Designing a minibinder for a fungal glycolipid transfer protein domain

The target is a glycolipid transfer protein domain-containing protein from Agaricomycetes. Its site is a largely hydrophobic surface formed by helices and adjoining loops.

Target sequence: MSAYTRAPQKVRARYDAAPEKSATLEQLVINEKGEKKRTATEGLLWLLRGLSFTCKALQSAQANPTEELSAAFSKAYEATLKKFHNFVVKGIFSVAMKACPYRADFYSKLASDPTGGPSVPADKLNEELNNWLSALDNIVRRLEKFYEEGGHNKGF

Starting 65-residue binder: SPALAFLKAFLKQIKKFGGRRTSETYRNLYRLAAASGDPEAIEAVDEFFKDDDPEEVEFFRKLAQ

Predicted structure:
């Protein structure tokens, strides 16, 4: 959560500095264009990369009910983050993905009520997770397209 | 670095959901973090193992050096 927390803080700091010029995330990115240090633009880009990775991994696990999380995240890593990581970071992520919980443990914990109440039924959990992933995927794809088309991802 | 910041968040989520911890996991995470030369990587791995047996963690931490 730290990476996700730091990226929104960078975006919020840019918004607070020029709120009338930063009505949308896209407008905030455009407003930094031409500046020497595009702190909010870079922060949001790395957040999108992390969200794309997470979204793709969980979509794979949802679509393939016997697939373990280590496999799902490894496939997502190849498709999303690997190209942005140096050799050392790639090695650390490879080991980290092997440390992923077993599928059954992950879904049990995800379904559990932290107050000790009844767990969410599997069909309801799957529906809610798929809806959340679809919404996240739409946002990530929209912003990735915006970055690519405007060249805002160059140099990062 | 943004990559290592995300690694820390990823390891934290793995831990929250009952991530697998084996001797190989301990050894390899500390070995690679030490090889990176980046204290942020060591910090991420230390956070992942902070609630584990400190003697076991220190053993693998020393082996990485």
């Amino acid at each position: 959560m730290s990476a996700y927390t730091r990226a929104p803080q960078k975006v919020r700091a840019r918004y607070d500095a020029a709120p009338e010029k930063s009505a949308t995330l896209e407008q905030l990115v455009i407003n930094e264009k031409g500046e020497k240090k595009r702190t909010a633009t870079e922060g949001l880009l790395w957040l999108l990369r992390g969200l794309s990775f997470t979204c793709k991994a969980l979509q794979s696990a949802q679509a393939n009910p016997t697939e373990e999380l280590s496999a799902a995240f490894s496939k997502a890593y190849e498709a999303t983050l690997k190209k942005f990581h140096n050799f050392v970071v790639k090695g650390i992520f490879s080991v980290a993905m092997k440390a992923c919980p077993y599928r059954a443990d992950f879904y049990s914990k995800l379904a559990s009520d932290p107050t000790g109440g009844p767990s969410v039924p599997a069909d309801k959990l799957n529906e809610e997770l798929n809806n959340w992933l679809s919404a996240l995927d739409n946002i990530v794809r929209r912003l990735e397209k915006f970055y690519e088309e405007g060249g805002h991802n160059k140099g990062f | 670095s943004p990559a290592l910041a995300f690694l820390k968040a990823f390891l934290k989520q793995i831990k929250k959901f009952g991530g697998r911890r084996t001797s190989e996991t301990y050894r390899n995470l500390y070995r690679l973090a030490a090889a990176s030369g980046d204290p942020e990587a060591i910090e991420a791995v230390d956070e992942f193992f902070k609630d584990d047996d400190p003697e076991e963690v220190e053993f693998f931490r020393k082996l990485a050096q």

All structures and outcomes here come from computation, not measurement. Each mutant is built on the current lead, the best design so far, and compared with it. Mutated residues always belong to the binder, and the partners they touch belong to the target.

The first mutant is I14V+L29R. I14, in the binder's first helix, touches target A99 and C100, while L29, in the second, touches V95. Is it predicted to bind less well than the starting design? Yes, far less well, with no reliable placement on the target. Shortening one hydrophobic side chain and charging another may loosen both helices.

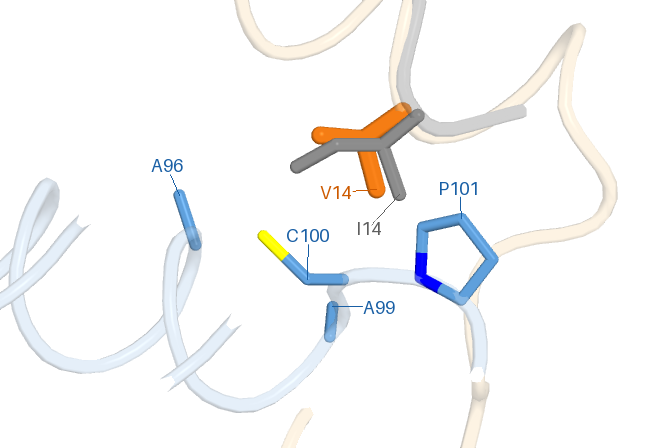
I14V near target A96, A99, C100 and P101, with the old side chain gray, the new one orange and target residues blue. Here and below, any dashes link polar atoms that lie close in one sampled model; some don't hold up in repeat predictions, and the text doesn't count them.

In F10Q+K16E, the original F10 nestles among target F53, F73, F93, A96 and M97, and K16 only grazes K109. Does this mutant outperform the current lead? No, predicted binding is far worse, and its position is uncertain. A polar amide probably suits that oily pocket poorly.

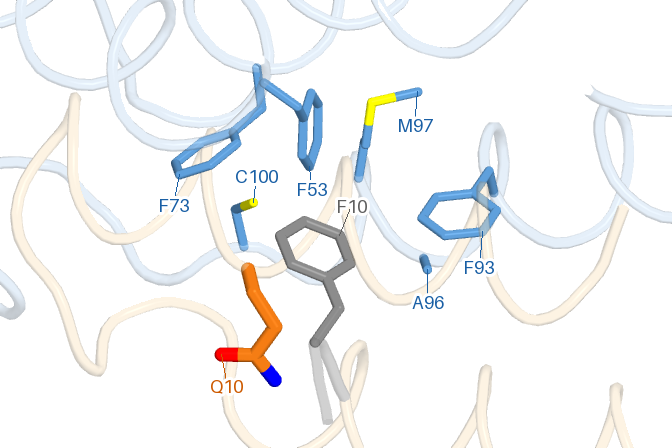
F10Q, overlaid on the earlier design's pose, among target F53, F73, F93, A96 and M97.

F6Y+A35K changes F6, which lies against target G50, F53, L81 and F93, and A35, a second-helix residue with no lasting contact. Should it be avoided? No, it boosts predicted binding and becomes the current lead. Y6 gives up L81 but hydrogen-bonds to T54, and K35 reaches V88. Either addition could explain the gain.

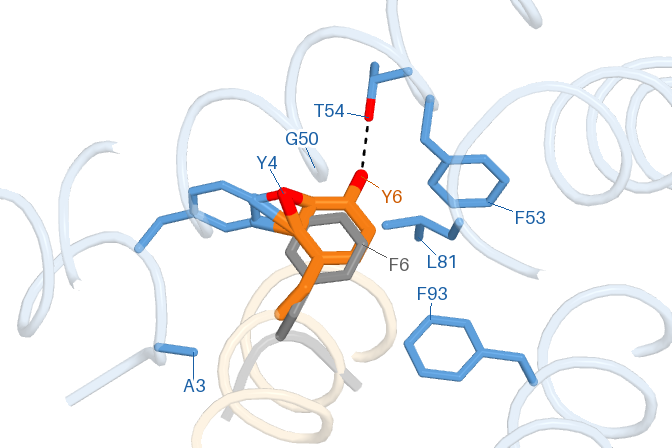
F6Y beside target G50, F53, T54, L81 and F93.

G19Y+R20M alters the loop after the first helix. G19 brushes target A99, C100 and P101, while R20 touches A99 and Y102 and hydrogen-bonds to the backbones of A99 and C100. Is binding expected to weaken? Yes, greatly, and no trustworthy complex emerges. Methionine lacks arginine's side-chain hydrogen-bond donors, and losing glycine may strain the turn.

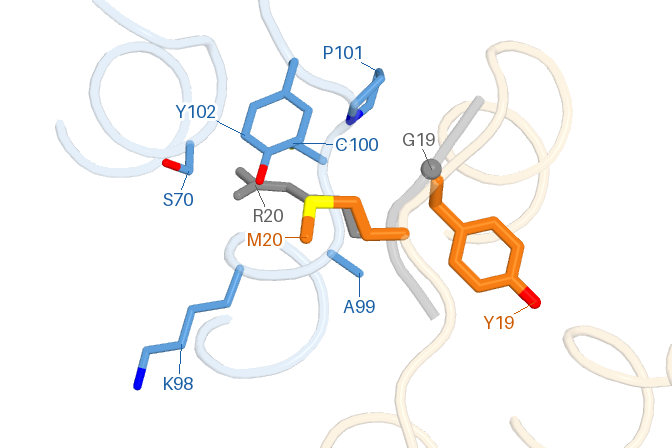
R20M and G19Y near target A99, C100, P101 and Y102.

Y6S+R20Y replaces the tyrosine bonded to target T54 and the same loop arginine. Does it beat the current lead? No, it falls far behind in predicted binding. S6 hydrogen-bonds to H85 but abandons G50, F53, T54 and F93. Y20 keeps the backbone bond to A99 and touches Y102, yet loses the C100 bond. Both losses plausibly contribute.

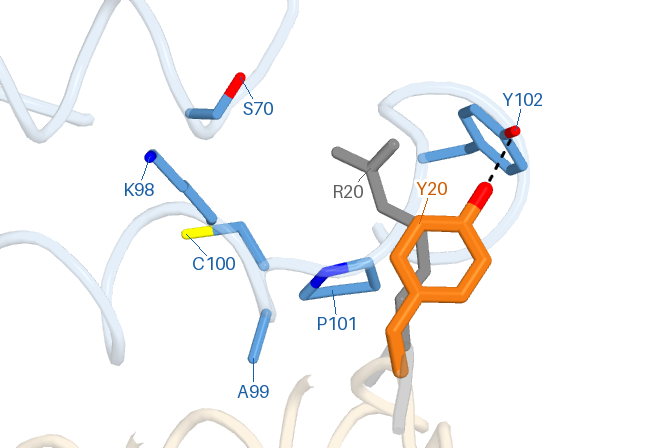
R20Y near target A99, C100 and Y102.

In A5V+L7E, both on the first helix, the original A5 has no regular partner and L7 rests on target I92 and F93. Is this pair one to avoid? Yes, predicted binding drops steeply, leaving no dependable pose. A charge against those hydrophobic residues is the likelier cause.

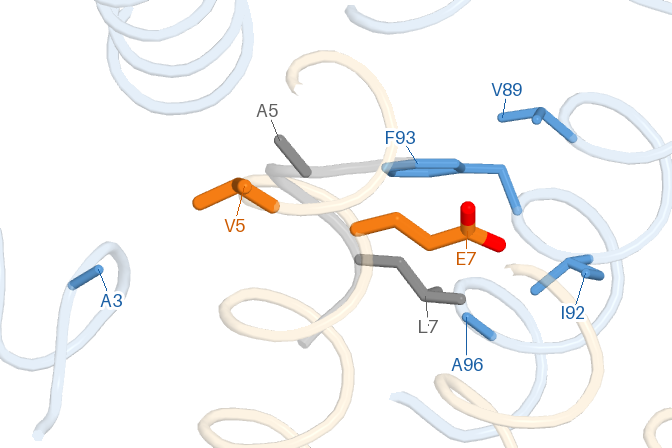
L7E and A5V with target V89, I92, F93 and A96.

A3L+T25L enlarges first-helix A3, which touches target W46, and second-helix T25, which skims V95 and A99. Is it modelled to bind less well? Yes, less well. L3 still meets W46, and L25 settles against V95 and A99. The contacts do not explain the decline, but extra hydrophobic contact evidently guarantees nothing.

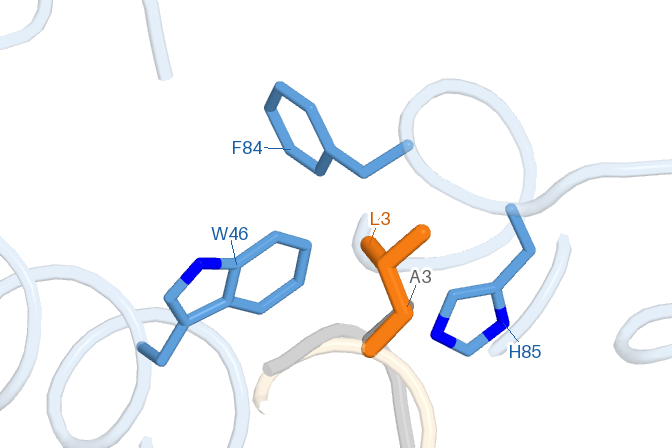
A3L beside target W46, F84 and H85.

Y6Q+K35L replaces the ring lying against target G50, F53 and F93 and the lysine touching V88. Does it outperform the current lead? No, it is predicted to underperform. Q6 touches W46, L81 and F93 and hydrogen-bonds to H85 and the W46 backbone, while L35 finds no steady partner. The loss could come from either position.

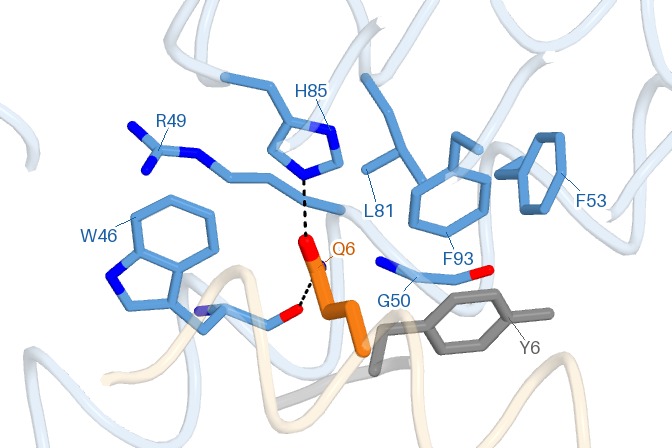
Y6Q among target W46, L81, H85 and F93.

K16D+E40Y changes K16, at the fringe of target K109, and E40, a third-helix residue without a steady contact. Should it be avoided? Not necessarily; predicted binding is about the same, and the current lead stays. D16 still only grazes K109 and Y40 gains no partner, so both seem peripheral.

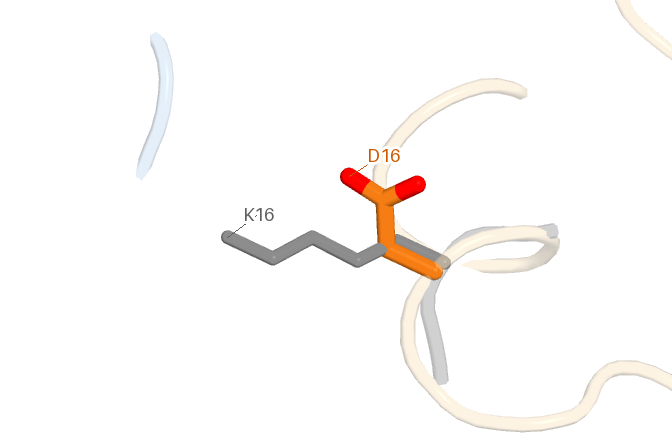
K16D, with no target residue near enough to draw.

F10A+L29K changes the phenylalanine in the target's aromatic pocket and the leucine on V95. Is weaker binding predicted? Yes, far weaker, with no credible docking arrangement. Alanine would leave the pocket mostly empty, and lysine brings charge to a nonpolar contact.

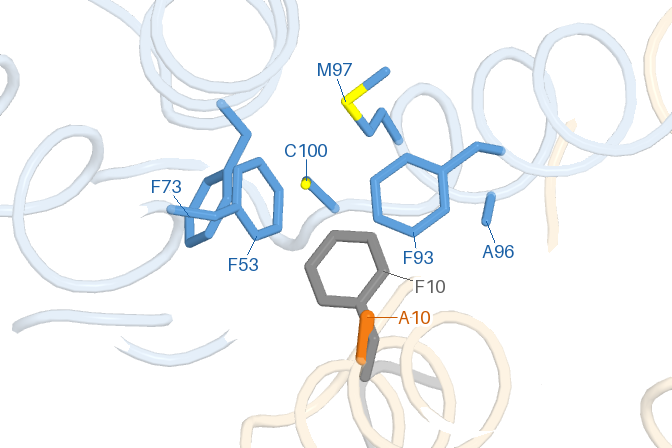
F10A among target F53, F73, F93, A96 and M97.

Y6F+K35P removes the hydroxyl bonded to target T54 and the lysine on V88. Does it surpass the current lead? No, predicted binding is worse. F6 regains L81 without the T54 bond, and P35 has no lasting contact. Proline may also disturb the second helix.

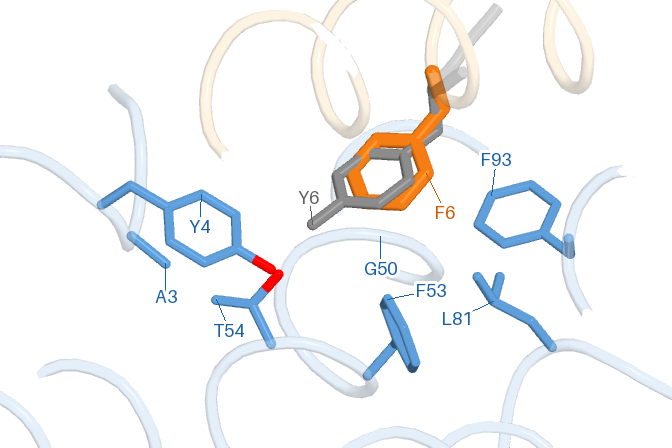
Y6F beside target G50, F53, T54, L81 and F93.

F10N+R20K changes the pocket phenylalanine and the arginine bonded to target A99 and C100. Is it best avoided? Yes, computed binding falls sharply, and the binder cannot be placed with confidence. Asparagine is probably too small and polar for the pocket, which leaves open whether lysine could stand in for arginine.

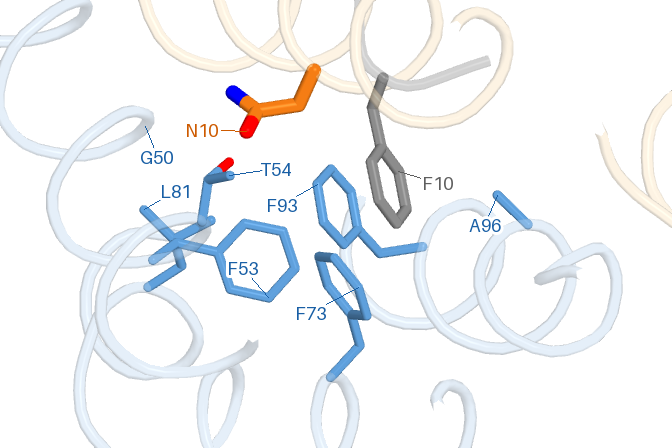
F10N near target F53, F73, F93 and A96.

A3S+K35A alters the residues touching target W46 and V88, respectively. Is it expected to bind less well than the current lead? Yes, less well. S3 shifts to V89, binder L4 loses that residue, and A35 has no steady contact. Each replacement of K35 has accompanied a decline, hinting that lysine helps, though none was tested alone.

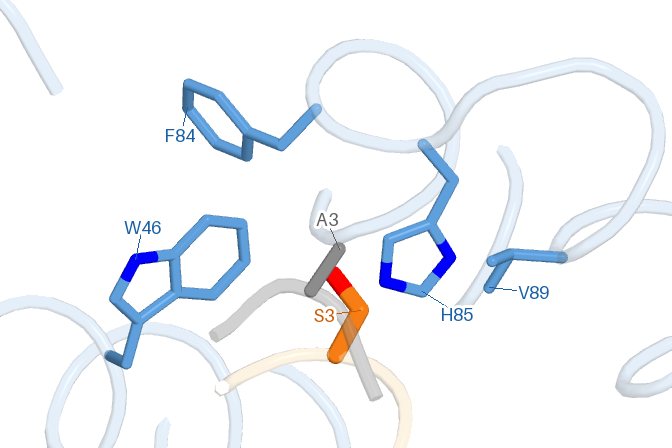
A3S near target W46, H85 and V89.

Y6S+L29K replaces the ring beside target F53 and F93 and the leucine on V95. Does it outdo the current lead? No, it is predicted to do far worse, and no convincing pose results. Serine is probably too short to fill the space, while charge at position 29 is again suspect.

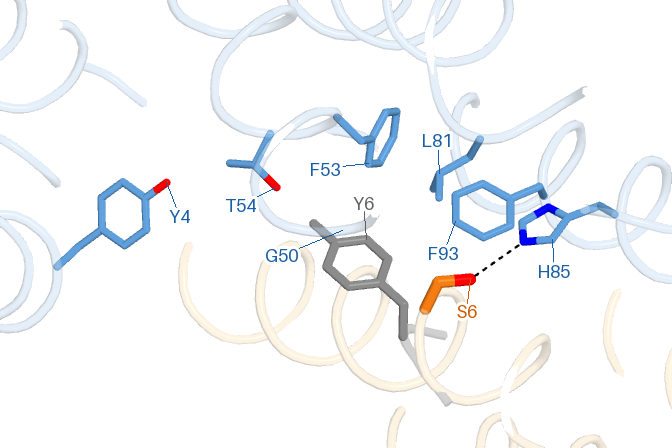
Y6S near target F53, T54, L81, H85 and F93.

Y6Q+T25I changes the tyrosine bonded to target T54 and the threonine skimming V95 and A99. Should it be avoided? No, predicted binding improves, and this becomes the current lead. Q6 touches W46 and L81 and again bonds to H85 and the W46 backbone, while I25 rests on A99. Binder A3 moves from W46 to H85 and V89, and K35 loses V88. Since Y6Q fared worse alongside K35L, the accompanying mutation appears to matter.

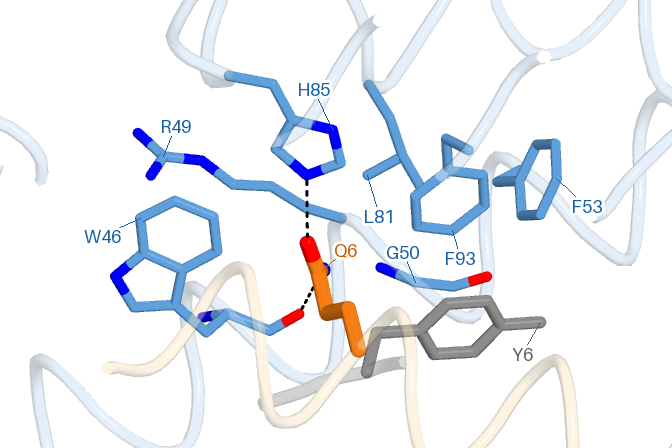
Y6Q among target W46, L81, H85 and F93.

P2T+G19N changes P2, against target W46 at the start of the first helix, and loop residue G19, which brushes A99 and P101. Does modelled binding suffer? Yes, it is weaker. T2 keeps W46 and adds a hydrogen bond to it, N19 remains marginal, and binder L4 loses V89. The contacts offer no clear explanation, though proline and glycine may favor the local backbone shape.

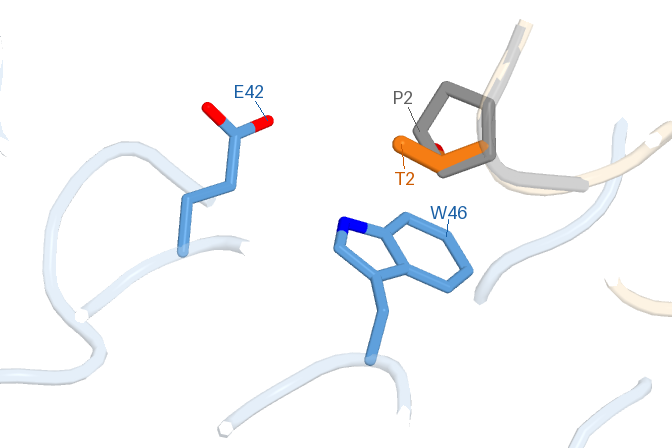
P2T beside target E42 and W46.

F10L+L29Y replaces the pocket phenylalanine and the leucine on target V95. Does it outperform the current lead? No, predicted binding is far poorer, with no reliable pose. Leucine may fill the pocket less well than a flat ring, or tyrosine may crowd the interface.

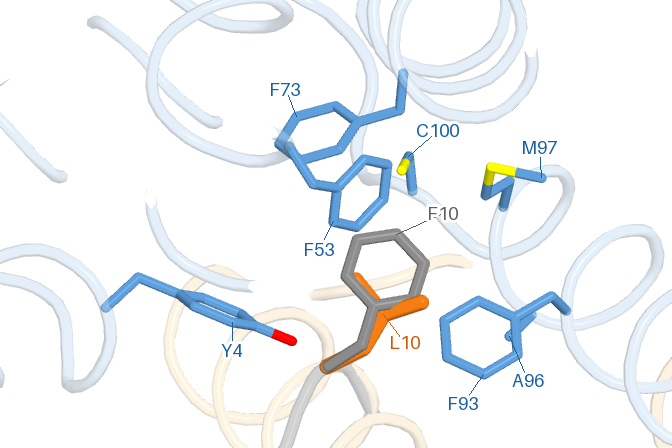
F10L among target F53, F73, F93, A96 and M97.

F17Y+A34Y changes F17, which ends the first helix against target F106, K109 and L110, and second-helix A34, which has no regular partner. Is it one to avoid? No, it strengthens predicted binding and becomes the current lead. Y17 keeps the same partners and Y34 gains none, so the contacts leave the improvement unexplained.

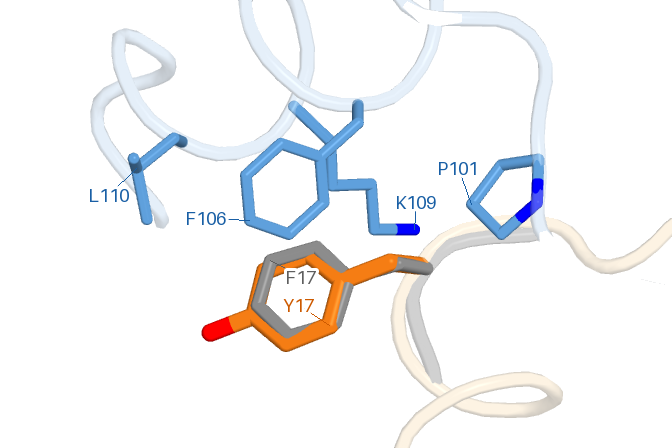
F17Y beside target P101, F106, K109 and L110.

K8H+A33M changes first-helix K8, which lacks a steady contact, and second-helix A33, which grazes target I92. Is it predicted to bind less well? Yes, far less well. Neither new residue holds a contact, and F48, in the binder's third helix, loses A99. The contacts say little, but methionine might disrupt packing between the binder's helices.

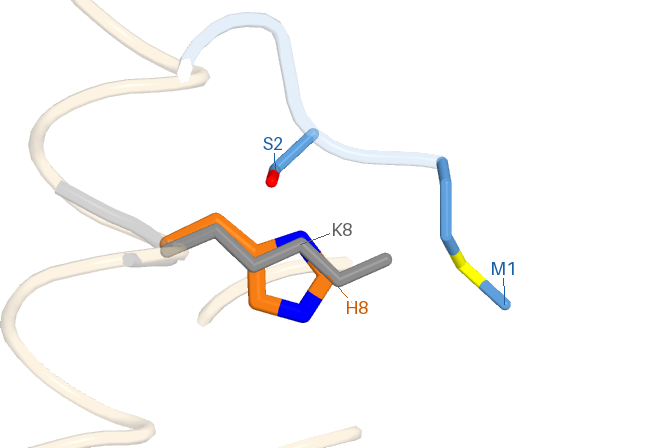
K8H near target M1 and S2.

The best design overall carries F6Q+F17Y+T25I+A34Y+A35K relative to the start. It has a confidently modelled interface and far better predicted binding.

Final sequence: SPALAQLKAFLKQIKKYGGRRTSEIYRNLYRLAYKSGDPEAIEAVDEFFKDDDPEEVEFFRKLAQ

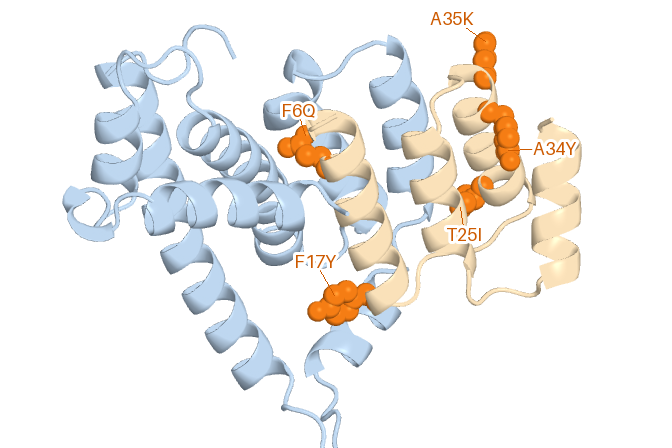
The final complex, with the target pale blue, the binder pale orange and side chains that differ from the start as orange spheres.

The predictions favor a hydrophobic core on the binder: F10 in the target's F53, F73 and F93 pocket, L7 on I92 and F93, I14 on A99 and C100, and L29 on V95. They also favor keeping R20 bonded to the backbone of target A99 and C100. Binder position 6 accepts tyrosine or glutamine, which combine packing with hydrogen bonds. The best combination also has an aromatic ring at 17, isoleucine at 25, tyrosine at 34 and lysine at 35, although paired mutations leave individual credit uncertain.

The same predictions argue against shrinking the core residues or making them polar or charged, against serine at 6, and against replacing R20. They also suggest keeping P2, A3 and G19, and caution with K8 and A33, since even residues with little target contact can matter.